Side-chain changes in a nanobody modelled against a haloacid dehalogenase

The starting design was a nanobody directed at a haloacid dehalogenase from Ktedonobacterales. All structures and outcomes described here were predicted rather than measured, and may not reflect real binding.

Target sequence: MTIRAILLDIGGVILLFDQAQYERDAQHGPVIPDFKRYERLNEAFVHFVRQLRPYYQTATICNGGSREALNRKFRLNELVDLMVFDEEEGISKPDARIYQRTLLRLEVQAEEAIFVDDKECNVEAARQLGLHAIHFRDTEQAISSIQALLSLST

Starting design: ELQLVESGGGLVQAGGSLTVSCAASGFTSGILGIGWSRQAPGKERELVAMIGFAGIATYADTVEGRFTISRDNAKNTLYLQMNSLKPEDTAMYYCVAKVRRRTGGKLTDRDYWGQGTQVTVSG

Here is the predicted structure of the unmutated complex.
């Protein structure tokens, strides 16, 4: 089956948590930190996603995020063709309906899509629906896994 | 329009080596992958080797470790180095380019094929 779309988690995939800076800041006193301060673009992965855009449709499926905040801070609307947010849909990963709705909007079949997420439950739900699901553990591993699937489906 | 012309086929003894070439000419963008397919008499076409999106080569199990695909972008030429040839490698070898265009969000796919070059392995 030919791959036509790449569906991505945001947290833990496109955005990484700067644990070292968080821990460094936490050592300076008992302040309730704003965890959003420690979100950073995964620059290598974002660069790779930009290379996909001439050839593949791209989308995000995000639990717990804000469209307005993410686009203002990171301009993610410029990175992908479609952004899907659980708050806007009324359903969340790993509920099958959010994946199916996303596929419908992209006009692709499950077997034509790759799904990448750092949470195993979200990955397994996508796999059960027929998507080619990749568990994100680190950036190099995820890119290599995507490239392998794209090469096999060519 | 993209044109693919194969060359380098011929008769070779079992255990021997042969390199086939595919010269690409004409204008196109959107090459998603380029590679080699073969068809033996009475059999269906078999994808042998492909260089896909990220430049990663993939191979059929039947040729893994014996065949090497490579390309010279400056000459727009694709190569298949075939080593340790067996009689079952006898086939017409076709160059194939898989082209994908994105227009207004829609993806359209088209395959381009060469005319093929015959490889015959005797013995």

Residues are numbered sequentially along each chain, not by an antibody scheme. The binder's CDR1 rested on target Y55 and Y56, while CDR2 spanned target Q51, L52 and Y55 and the C-terminal residues Q147, S151 and T154. CDR3 hydrogen-bonded to the target backbone and formed salt bridges with target R4 and D81. Each variant was made from, and compared with, the best design so far, termed the working design.

1. The change L32→F enlarged a CDR1 leucine that lay against target Y55 and Y56. It was predicted to leave the binder far less able to bind. No reliable arrangement of the complex emerged, so crowding by the rigid ring is only a possible cause.

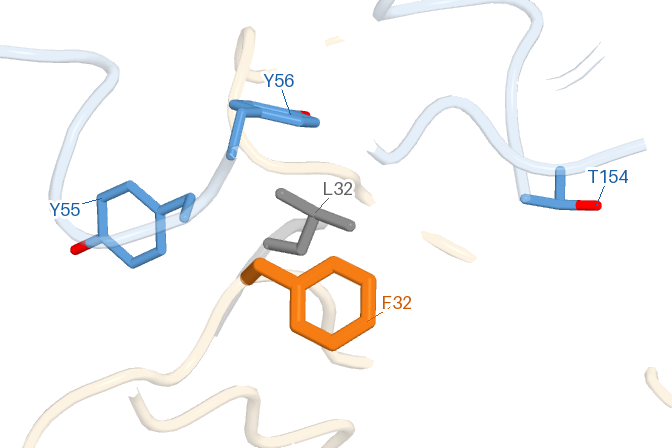
Binder L32→F beside target Y55, Y56 and T154, with the old side chain gray, the new one orange and target residues blue. Throughout, dashed lines are the polar contacts of just the one model drawn; a bond that most other predictions lack is treated as absent in the text.

2. In CDR3, R102→K replaced an arginine that hydrogen-bonded to the backbone of target R53 and Y56 and paired with D81, close to the positive charge of R53. In the modelled complex, the variant bound more favorably, and it became the working design. Lysine kept these interactions and added packing against target P54, while binder G105 gained a backbone hydrogen bond to target Q57. The smaller charged group probably fitted this site more easily.

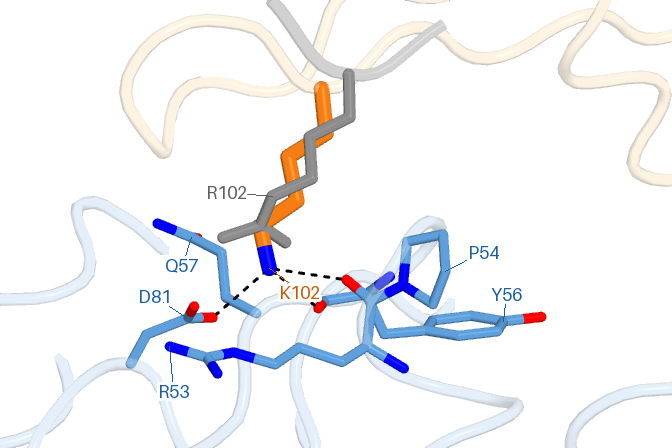
Binder R102→K with target R53, P54, Y56, Q57 and D81.

3. K102→E reversed the charge of that lysine, the partner of target D81 and the R53 and Y56 backbone. The prediction was greatly reduced binding, with no dependable placement of the binder. Glutamate would be expected to repel target D81 and cannot donate hydrogen bonds to backbone carbonyls.

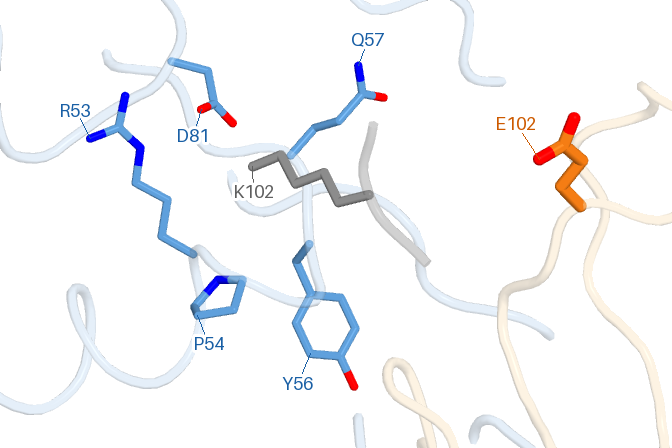
Binder K102→E, overlaid on the earlier design's pose, with target R53, P54, Y56, Q57 and D81.

4. L32→F was next made with binder K102 present, again replacing the leucine against target Y55 and Y56. This variant was expected to bind less well than the working design. Phenylalanine touched only Y55, and binder A54 and I56 lost contact with target Q147 and S151, respectively. The ring may have shifted the neighboring CDR2.

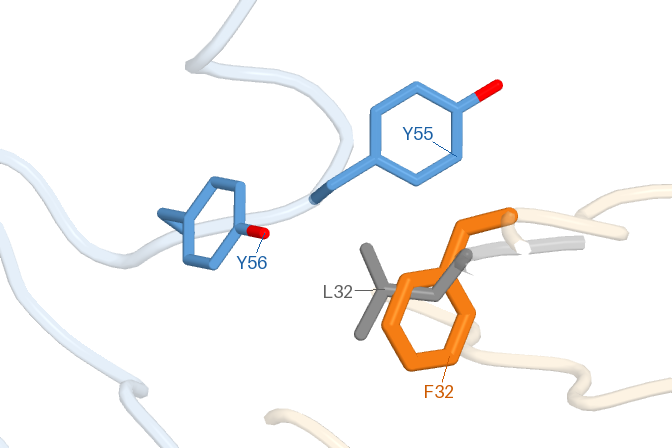
Binder L32→F with target Y55 and Y56.

5. A54→L lengthened a CDR2 alanine that touched target Q147. Modelled binding was more favorable, and the change was carried forward. Leucine contacted target F48 instead, and binder F53 gained target Y56, although binder I56 lost target S151. The longer side chain probably buried hydrophobic surface beyond alanine's reach.

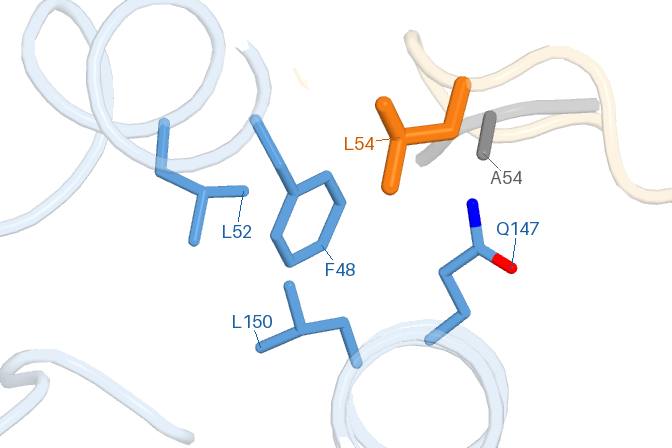
Binder A54→L with target F48, L52, Q147 and L150.

6. L107→Q put an amide in place of a CDR3 leucine that lay against target R4 and Q57 and made a backbone hydrogen bond to R4. Binding was predicted to decline. Glutamine hydrogen-bonded to target R4 and the Y55 backbone but no longer packed against Q57. Its new bonds may not have repaid the cost of removing water from a polar group.

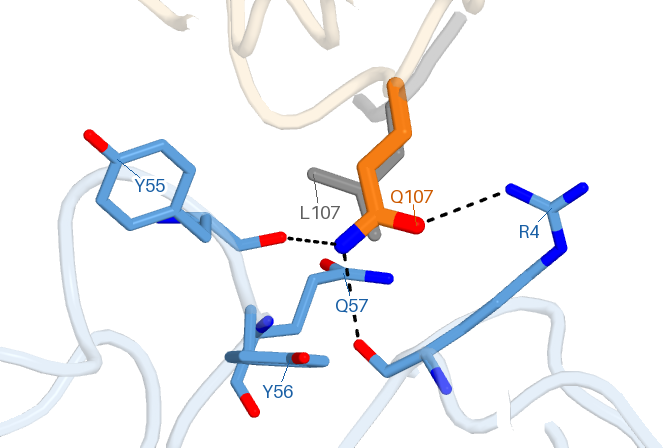
Binder L107→Q with target R4, Y55, Y56 and Q57.

7. G105→L added a side chain to a CDR3 glycine that only grazed target Q57. The binder was predicted to remain about as able to bind, and glycine was retained. Leucine made a backbone hydrogen bond to target Q57 and lay against D81, where a hydrocarbon beside a carboxylate presumably offered little.

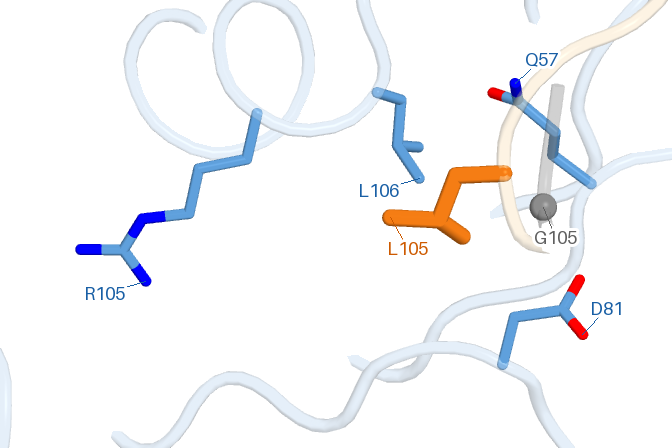
Binder G105→L with target Q57, D81, R105 and L106.

8. F53→Y added a hydroxyl to the CDR2 ring seated against target L52, Y55 and Y56. In the computed complex, the variant bound less favorably. Tyrosine kept both aromatic neighbors but lost L52, and binder M50 parted from target T154. The hydroxyl may have displaced the ring from a largely nonpolar seat.

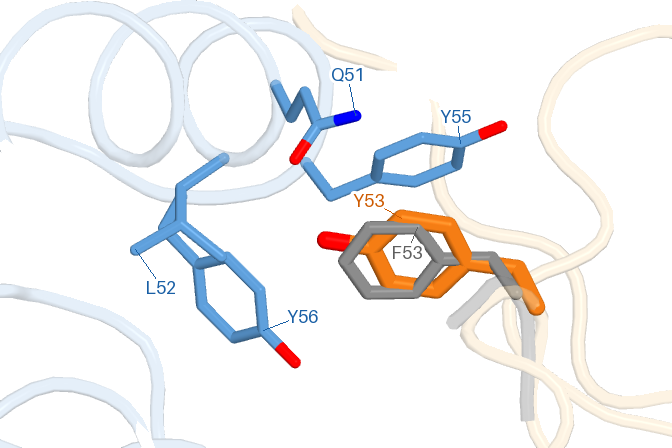
Binder F53→Y with target Q51, L52, Y55 and Y56.

9. L32→W introduced an indole where the binder's leucine met target Y55 and Y56. The prediction was reduced binding. Tryptophan touched both tyrosines and hydrogen-bonded to Y56, and binder I31 and L54 gained contacts with target Y55 and Q51, respectively, but binder M50 lost target T154. As with phenylalanine, accommodating a ring here seemed to disturb packing elsewhere.

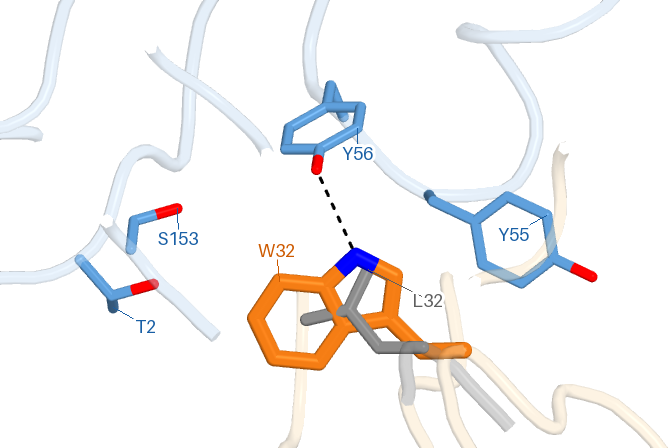
Binder L32→W with target T2, Y55, Y56 and S153.

10. R100→W replaced a CDR3 arginine that hydrogen-bonded to the backbone of target I3 and Y55 and leaned on Y55, near the like charge of R4. The variant was expected to be far less able to bind, and its position on the target was uncertain. Arginine's hydrogen bonds probably outweighed any repulsion, though the indole's bulk could also have mattered.

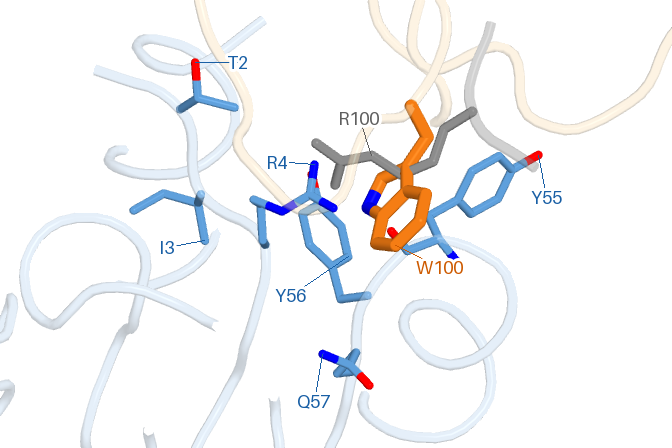
Binder R100→W, overlaid on the earlier design's pose, with target T2, I3, R4, Y55, Y56 and Q57.

11. F53→L exchanged the binder's ring against target L52, Y55 and Y56 for a branched aliphatic group. Modelled binding was less favorable. Leucine retained only Y55, although binder L54 picked up target Q147. Together with the tyrosine variant, this suggested that the site suited a ring's breadth without a polar tip.

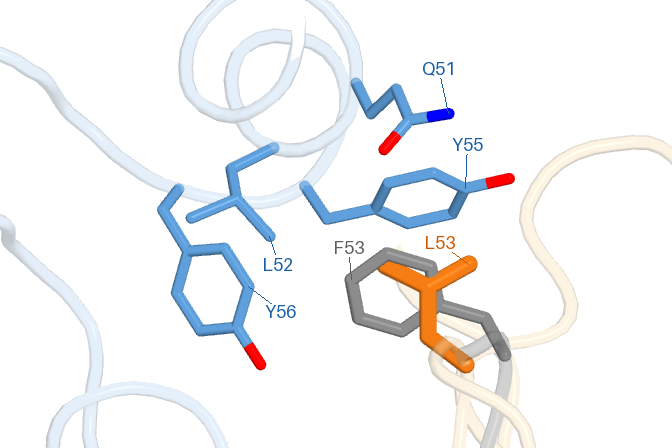
Binder F53→L with target Q51, L52, Y55 and Y56.

12. L54→I moved the branch point of the binder side chain resting on target F48. Binding was predicted to weaken. Isoleucine still touched F48 and also reached target Q147, so the contacts did not explain the result.

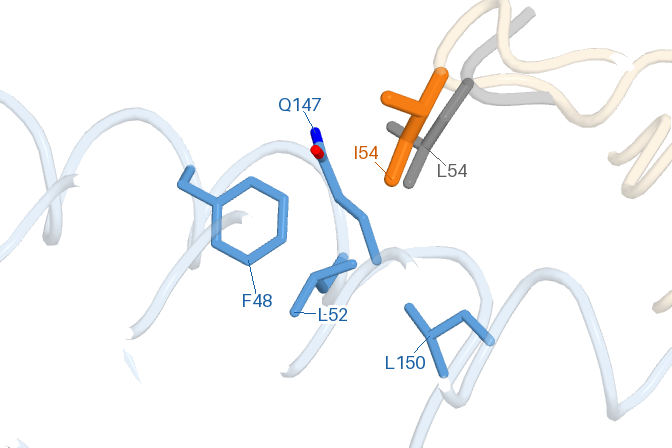
Binder L54→I with target F48, L52, Q147 and L150.

13. I56→G removed a CDR2 side chain that lay against target Q147. The binder was computed to be less able to bind. Glycine made no persistent contact with the target, and both lost packing and a more flexible loop may have contributed.

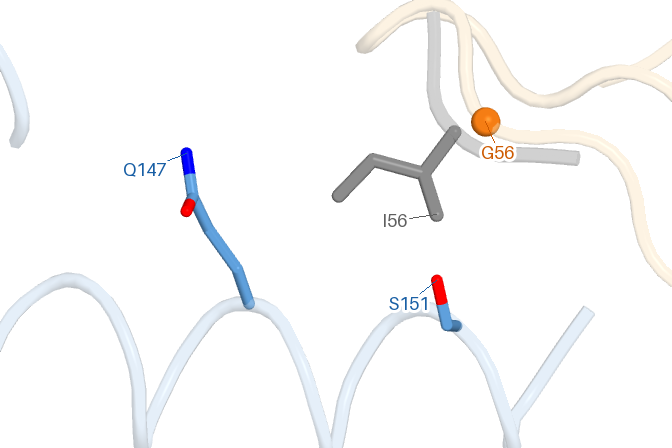
Binder I56→G with target Q147 and S151.

14. G52→R placed a long, charged side chain at a CDR2 position with no lasting target contact. In the modelled complex, the variant bound less favorably. Arginine touched target S151 and hydrogen-bonded to the S151 and S153 backbone, while binder M50 lost target T154. It may have disturbed the seating of the target's tail.

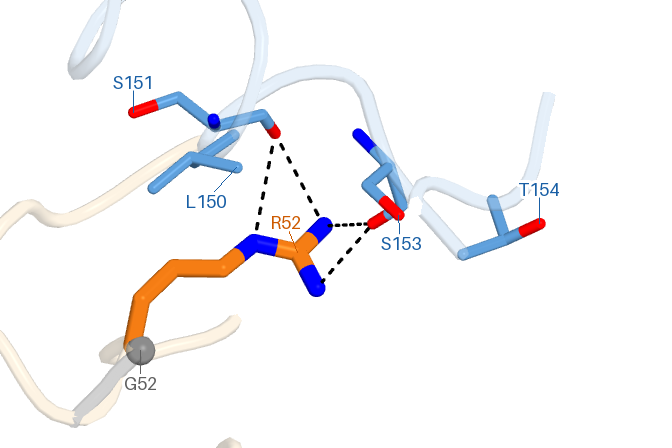
Binder G52→R with target L150, S151, S153 and T154.

15. G33→W added an indole to a CDR1 glycine that only brushed target T154. The prediction was enhanced binding, and the variant became the working design. Tryptophan packed against T154, and binder I56 regained target S151. The ring probably filled vacant space beside the target's C-terminus.

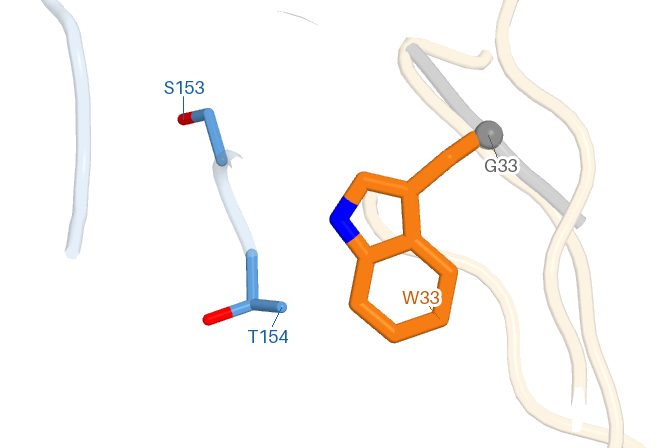
Binder G33→W with target S153 and T154.

16. L107→D put a carboxylate in place of the binder leucine that contacted target R4 and Q57. The variant was predicted to be far less able to bind, and no trustworthy complex was obtained. Despite the nearby positive charge of R4, this position appeared to need nonpolar packing, as the glutamine variant had also suggested.

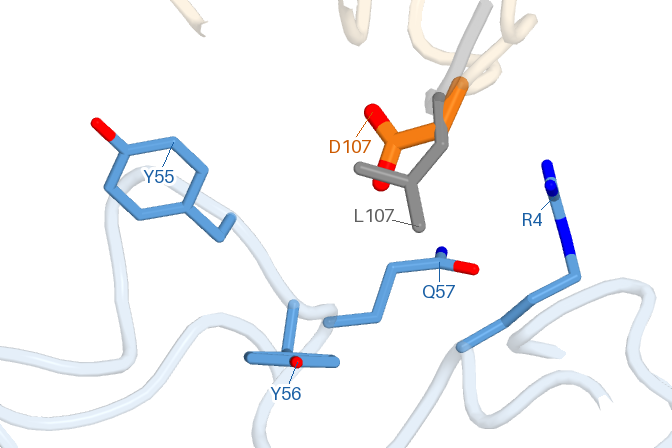
Binder L107→D, overlaid on the earlier design's pose, with target R4, Y55, Y56 and Q57.

The best design of the series combined R102→K, A54→L and G33→W, and its predicted binding was far better than that of the starting design.

Final design: ELQLVESGGGLVQAGGSLTVSCAASGFTSGILWIGWSRQAPGKERELVAMIGFLGIATYADTVEGRFTISRDNAKNTLYLQMNSLKPEDTAMYYCVAKVRRKTGGKLTDRDYWGQGTQVTVSG

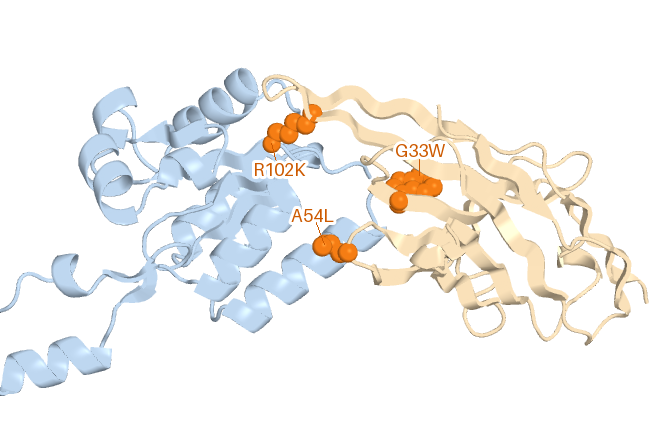
The whole final complex, with the target pale blue, the binder pale orange and side chains that differ from the start as orange spheres.

The predictions favored a binder that joined polar anchors in CDR3 to closely fitted packing in CDR1 and CDR2. Binder R100 and K102 supplied positively charged hydrogen-bond donors to the target backbone, with lysine preferred to arginine beside target D81. Binder K106 and D109 formed salt bridges with target E107 and R4, respectively, although neither was varied. For packing, the favored binder residues were leucine at 32 against target Y55, phenylalanine at 53 across target L52, Y55 and Y56, leucine at 54 against target F48, and leucine at 107 against target R4 and Q57. Binder W33, M50 and I56 covered the target's C-terminal end.

The predictions disfavored acidic residues at binder positions 102 and 107, glutamine at 107, tryptophan at 100, aromatic rings at 32 and arginine at 52, as well as removal of the side chain at 56 and even conservative replacements of F53 or L54. Added hydrogen bonds did not ensure better predicted binding, and added bulk appeared to help only where there was room for it and a suitable surface to meet.